Biochemist: A phenylalanine on a strand marks the site on our target, a DUF2399 domain-containing protein from Streptomyces.

The target reads: MDALASAGCVFAYHGDFDWPGIALANRVMQRYAAEPWRMSAVDYEYLATRAQLNGTPSIALIGPSSEAAWDKELAPTMDALGIALHEEAALDLLLEDLG

The starting minibinder, of 94 residues, reads: SRLDNWASYALRVPDAAGEPIDIDVYIRIDERDGRVTTNVLVLERRDGRLTGTFLPRHPVSRARAERIAAALARALSSGEPFDVDVVADIMANV

In silico complex, binder last:
Amino acid sequence: MDALASAGCVFAYHGDFDWPGIALANRVMQRYAAEPWRMSAVDYEYLATRAQLNGTPSIALIGPSSEAAWDKELAPTMDALGIALHEEAALDLLLEDLG
Amino acid sequence: SRLDNWASYALRVPDAAGEPIDIDVYIRIDERDGRVTTNVLVLERRDGRLTGTFLPRHPVSRARAERIAAALARALSSGEPFDVDVVADIMANV
């Protein structure tokens, strides 16, 4: 028997993989109890690797780091790879999830 | 793959530094396996950044999905300040 969530409106959120994007996602998830949507360290590593394999030009990760409240491994993984992921990196996957 | 079947809105809003940026907001009501959601994409046109994307975790009634979409459309057309908090407030409270 599945426990249904409360009648409140819970949503999933996906934002940019750059430090301002992580900080914004922290605020959205904290303020609205939103859940991460393809925003784990595993998701980031897959997308960064796919972008490199597809020949997508790398975007440097710049600025002060921000811990991700939903995944302790995300910031270290982003630091290690040094790559920001923006527009279109995940868009096809997000649209596929929406169906 | 493209966003042709989404309602779209173009806005000019300040970024974190107060500089104007152009964003596009896309809204679509989806029904899948009897579950209805209102989906929202917020994309930054310049610099190619995806600023936020929202998927309700709970299905809602068709009527509520339509109210959410209408409230978003009104907010996007109002000339009032817009950011991802406006989207989240509407999705959570409408």

How do they meet?

Structural biologist: Every structure and every effect on binding here is computed rather than measured. The binder's fourth strand pairs with the backbone of target Val10, Ala12 and His14. Binder Phe54 and the second helix cover target Phe11, while on the other face binder Leu55 lies against target Trp37 and Leu98. Each round mutates the parent, the best binder so far.

Biochemist: What do Phe54Asp and Leu55Ile do in the fourth strand?

Structural biologist: Computed binding goes down sharply, and no reliable pose remains. Binder Phe54 had rested on target Phe11 and Tyr13, where a carboxylate would probably be costly to bury, though the isoleucine could share the blame.

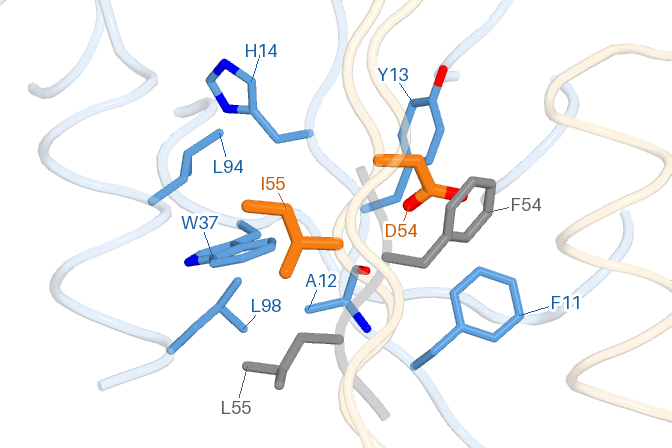
Phe54Asp and Leu55Ile on the parent's pose near target Phe11, Tyr13 and Trp37, with old side chains gray, new ones orange and target residues blue. Throughout, dashed lines are the polar contacts of just the one model drawn; a bond that most other predictions lack is treated as absent in the text.

Biochemist: And Asn39Tyr, in the third strand?

Structural biologist: It is a far poorer predicted binder and cannot be placed with confidence. The asparagine only grazes target Leu98, so its contacts don't explain the loss.

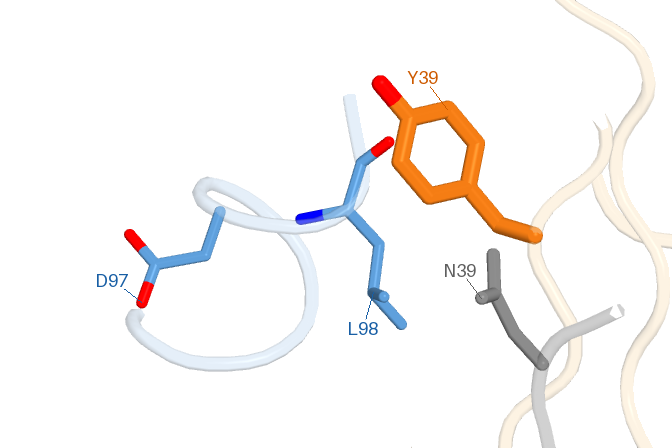
Asn39Tyr on the parent's pose, with target Asp97 and Leu98.

Biochemist: What about Thr53Val and Leu55His, with Ala88Arg in the second helix?

Structural biologist: The set is computed to be highly unfavorable, leaving the pose uncertain. Both original strand residues touch target Trp37, and the alanine sits against target Phe11 and Tyr32. A long, charged arginine may fit badly there, but its effect isn't isolated.

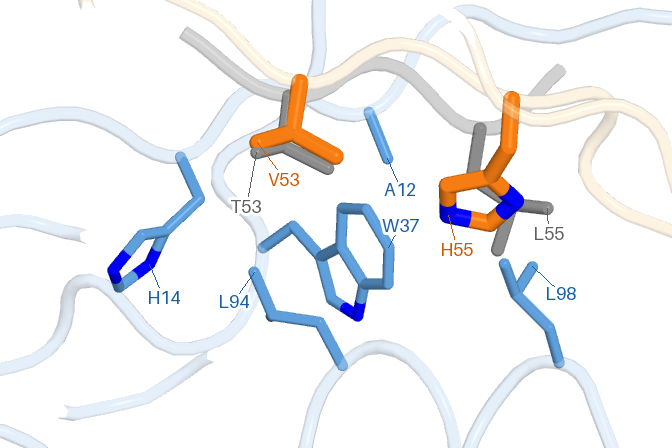
Thr53Val and Leu55His, with target His14, Trp37 and Leu98.

Biochemist: How do the strand mutations Asp30Tyr, Asn39Tyr and Arg49Lys fare?

Structural biologist: Computed binding falls steeply, with no dependable pose. All three original residues merely skim the target. Asn39Tyr was damaging alone and could account for this.

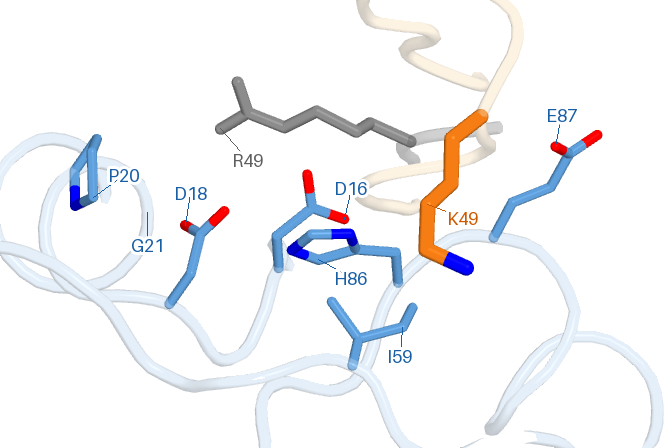
Arg49Lys on the parent's pose, with target Asp16, Asp18 and His86.

Biochemist: And Met91Lys, in the second helix?

Structural biologist: It is expected to be a much weaker binder, and it no longer docks convincingly. The methionine lay against target Phe11, suggesting that this greasy spot tolerates charge poorly.

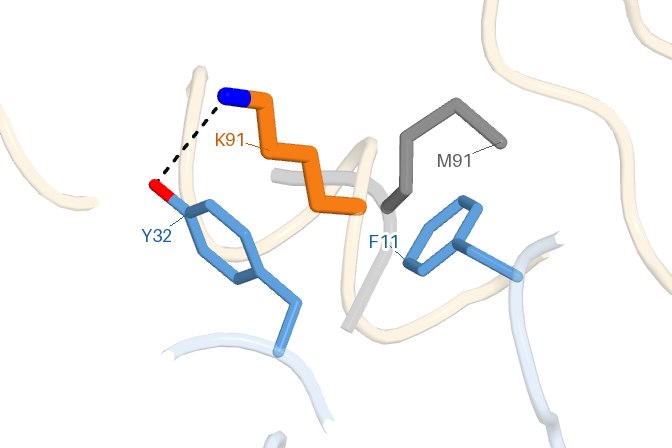
Met91Lys, with target Phe11 and Tyr32.

Biochemist: What does Glu44Lys do in the third strand?

Structural biologist: Computed binding is about level, so the starting design remains the parent. Either side chain only brushes target Glu87, which may be why reversing the charge matters little. Elsewhere some strand pairing is lost, while binder Arg32 gains a hydrogen bond to the backbone of target Asp97.

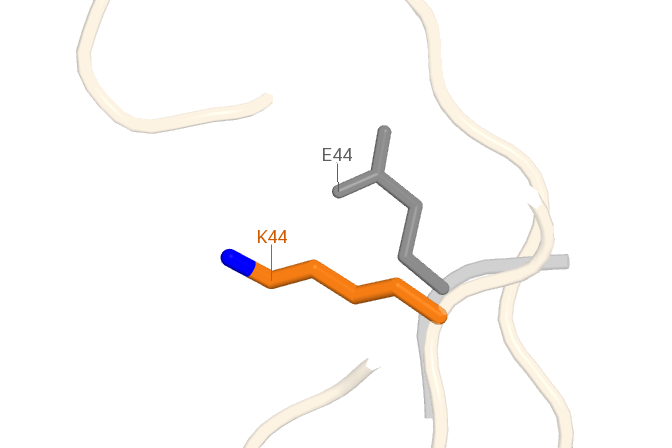
Glu44Lys in close-up.

Biochemist: What about Arg32Gln, Leu50Met and Leu55Tyr, all in strands?

Structural biologist: They make a far poorer predicted binder, without a trustworthy pose. Of these, only binder Leu55 was firmly engaged. A larger, more polar tyrosine may not suit its place against target Trp37 and Leu98.

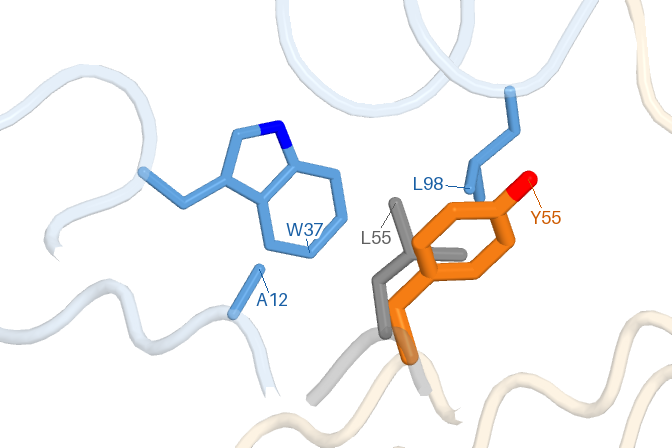
Leu55Tyr, with target Ala12, Trp37 and Leu98.

Biochemist: And Phe54Val and Leu55Tyr, with Arg64Tyr in the first helix?

Structural biologist: That is computed to be strongly unfavorable, and the docking becomes unreliable. The arginine was peripheral, so I suspect the strand mutations, which alter the hydrophobic packing on both faces at once.

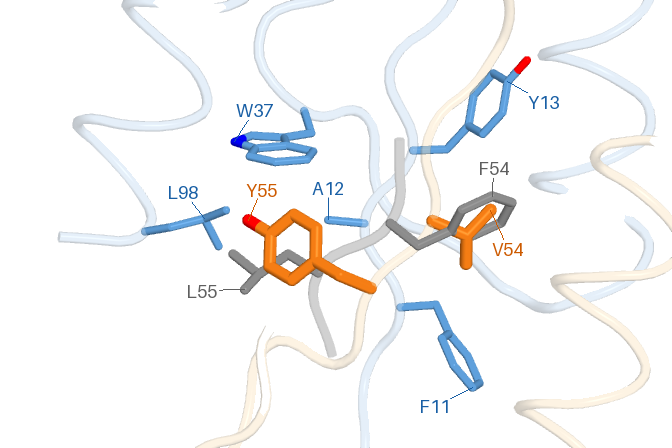
Phe54Val and Leu55Tyr, with target Phe11, Tyr13 and Trp37.

Biochemist: What does Ala88Thr do?

Structural biologist: Computed binding goes up sharply, making this the new parent. Threonine keeps alanine's contacts with target Phe11 and Tyr32 and also reaches Leu4, so a little extra bulk seems to fill a gap. The pose shifts, and binder Arg49 and the Leu50 backbone gain hydrogen bonds to target His86 and Glu88, respectively.

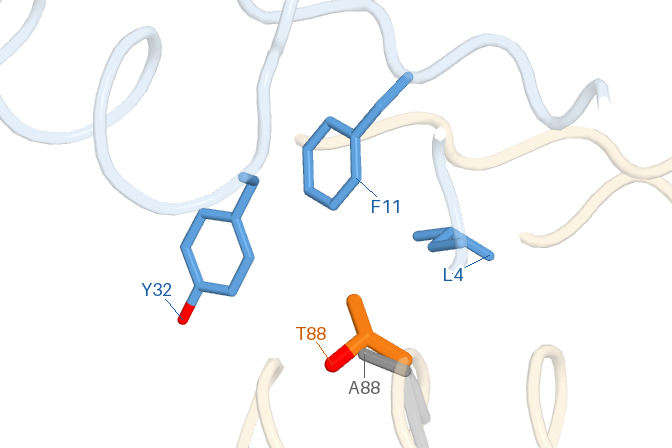
Ala88Thr, with the old binder laid onto the new pose beside target Leu4, Phe11 and Tyr32.

Biochemist: How about Gly52Ser and Pro56Ile, in the fourth strand?

Structural biologist: The pair gives a better predicted binder and is carried forward. Serine retains the backbone hydrogen bond to target Glu87 and adds packing and a hydrogen bond with target Tyr13. Isoleucine touches target Phe11, as proline did. Both replacements generally suit strands better, so either could be responsible.

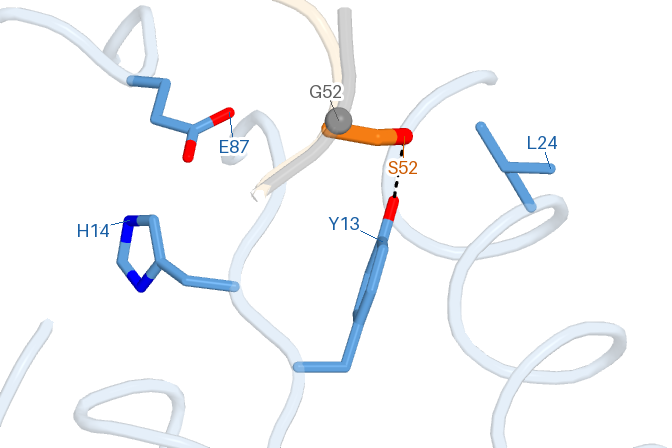
Gly52Ser, with target Tyr13 and Glu87.

Biochemist: And Leu3Met, in a loop, with Arg49Phe and Phe54Leu?

Structural biologist: This is expected to be a weaker binder than the parent. Replacing the arginine removes a salt bridge to target Asp16 and a hydrogen bond to target His86, a plausible cost. The new leucine keeps target Phe11 and Tyr13 but trades Val28 for Tyr32, while methionine preserves the contact with target Leu95.

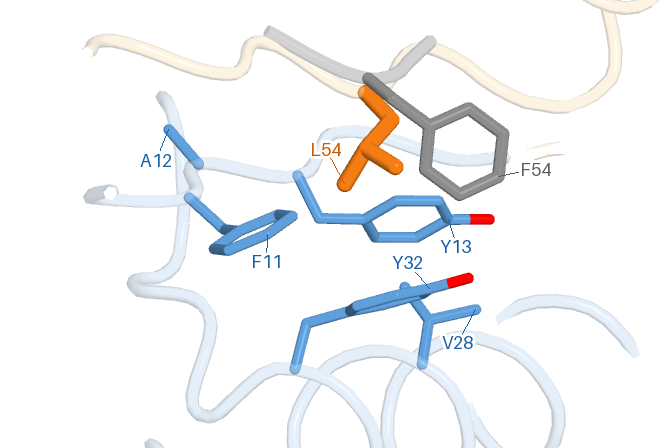
Phe54Leu, with target Phe11, Tyr13, Val28 and Tyr32.

Biochemist: What comes of Arg2Leu, in that same loop, with Leu55His and Ile56Phe?

Structural biologist: Computed binding goes down. All three positions keep their partners, and the phenylalanine adds target Cys9, so the contacts offer little explanation. Histidine may be too polar beside target Trp37 and Leu98.

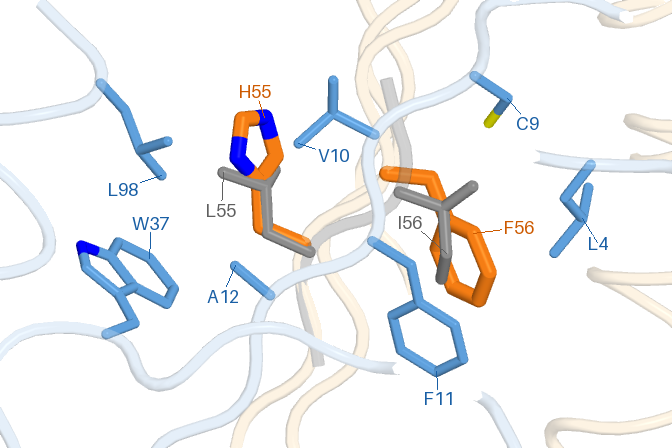
Leu55His and Ile56Phe, with target Cys9, Phe11, Trp37 and Leu98.

Biochemist: And Arg2Leu with Ser52Gly and Thr53Val?

Structural biologist: The result is a poorer predicted binder. Glycine gives up target Tyr13, and valine keeps the strand pairing but loses threonine's hydrogen bonds to target Glu87. The missing hydroxyls probably matter, although the leucine, which adds a contact with target Glu96, may contribute.

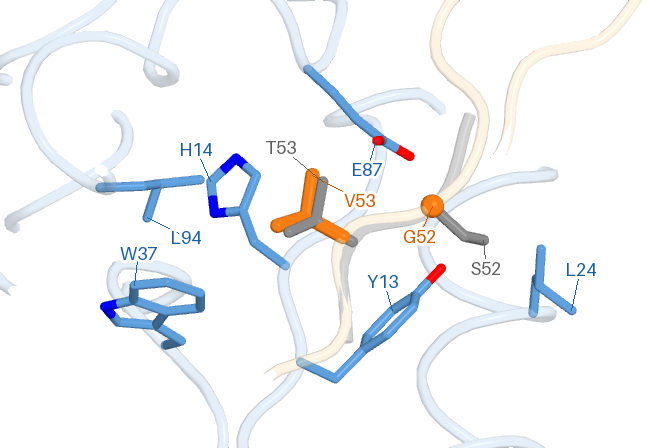
Ser52Gly and Thr53Val, with target Tyr13, His14 and Glu87.

Biochemist: What about Ser52Pro, with Val86Thr and Thr88Pro in the second helix?

Structural biologist: Together they are computed to be unfavorable. Binder Pro52 lacks the hydrogen bond to target Tyr13, and binder Pro88 loses target Tyr32. Prolines may also strain the strand and helix. Binder position 86 makes no lasting contact either way.

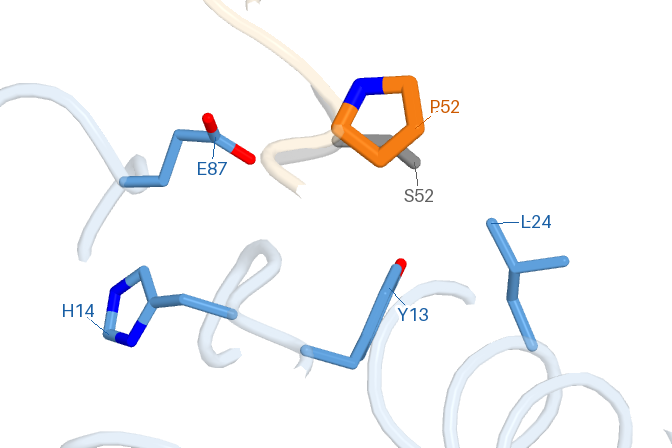
Ser52Pro, with target Tyr13 and Glu87.

Biochemist: And Thr38Val, in the third strand, with Val86Thr and Met91Leu?

Structural biologist: This is expected to be a stronger binder, and it becomes the parent. The methionine had come to only graze target Leu4 and Cys9, whereas leucine settles against Leu4. Binder His58 also gains target Leu4, though binder Phe54 loses target Phe11. Snugger packing may help, but the other two mutations, which lack steady target contacts, could act through the fold.

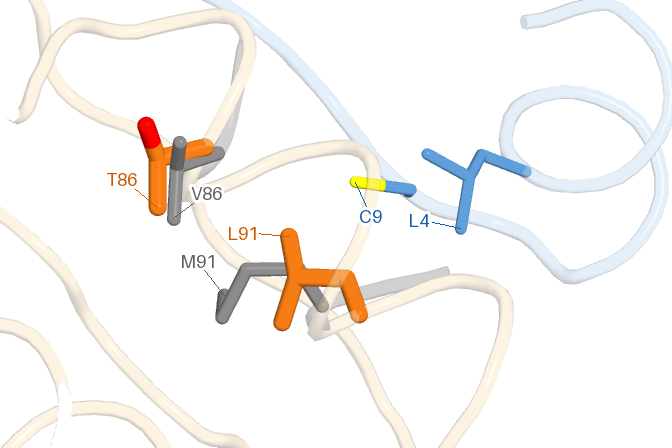
Met91Leu and Val86Thr, with target Leu4 and Cys9.

Biochemist: How do Thr53Asn and Leu55Tyr fare?

Structural biologist: Computed binding goes down, so the parent stays. Asparagine adds a hydrogen bond to the backbone of target His14 but loses the binder's backbone bond to target Glu87. Tyrosine keeps leucine's partners, so the contacts don't settle the cause.

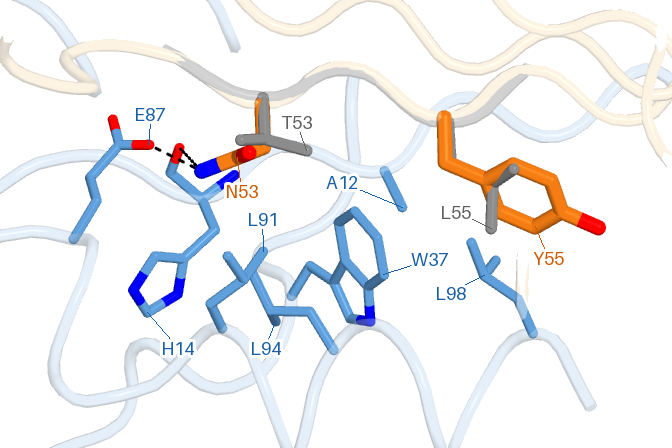
Thr53Asn and Leu55Tyr, with target His14, Trp37, Glu87 and Leu98.

Biochemist: Which design is best overall?

Structural biologist: The one carrying Thr38Val, Gly52Ser, Pro56Ile, Val86Thr, Ala88Thr and Met91Leu. It is a far better predicted binder than the start, with a confidently modelled interface.

Its sequence is: SRLDNWASYALRVPDAAGEPIDIDVYIRIDERDGRVTVNVLVLERRDGRLTSTFLIRHPVSRARAERIAAALARALSSGEPFDVDTVTDILANV

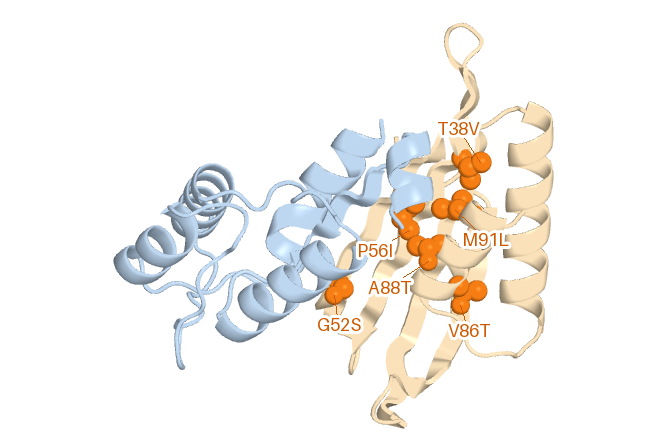
The whole final complex, with the target pale blue, the binder pale orange and side chains that differ from the start as orange spheres.

Biochemist: So what does this target want from a binder?

Structural biologist: The predictions favor a strand whose positions 53, 55 and 57 pair with target His14, Ala12 and Val10. One end is polar, with binder Arg49 facing target Asp16 and His86, and the small hydroxyl residues Ser52 and Thr53 reaching target Tyr13 and Glu87. The middle is hydrophobic, with binder Phe54 on target Tyr13 and Val28, Leu55 on target Trp37 and Leu98, and Ile56 on target Phe11.

On the binder's helix they favor compact Thr88 against target Leu4, Phe11 and Tyr32, the only gain traced to a single mutation, with nonpolar Leu91 nearby. They argue against binder Lys91 and Tyr39. They also disfavor replacing binder Phe54 or Leu55, stripping those hydroxyls, or putting proline at 52 or 88, though that evidence comes only from combined mutations.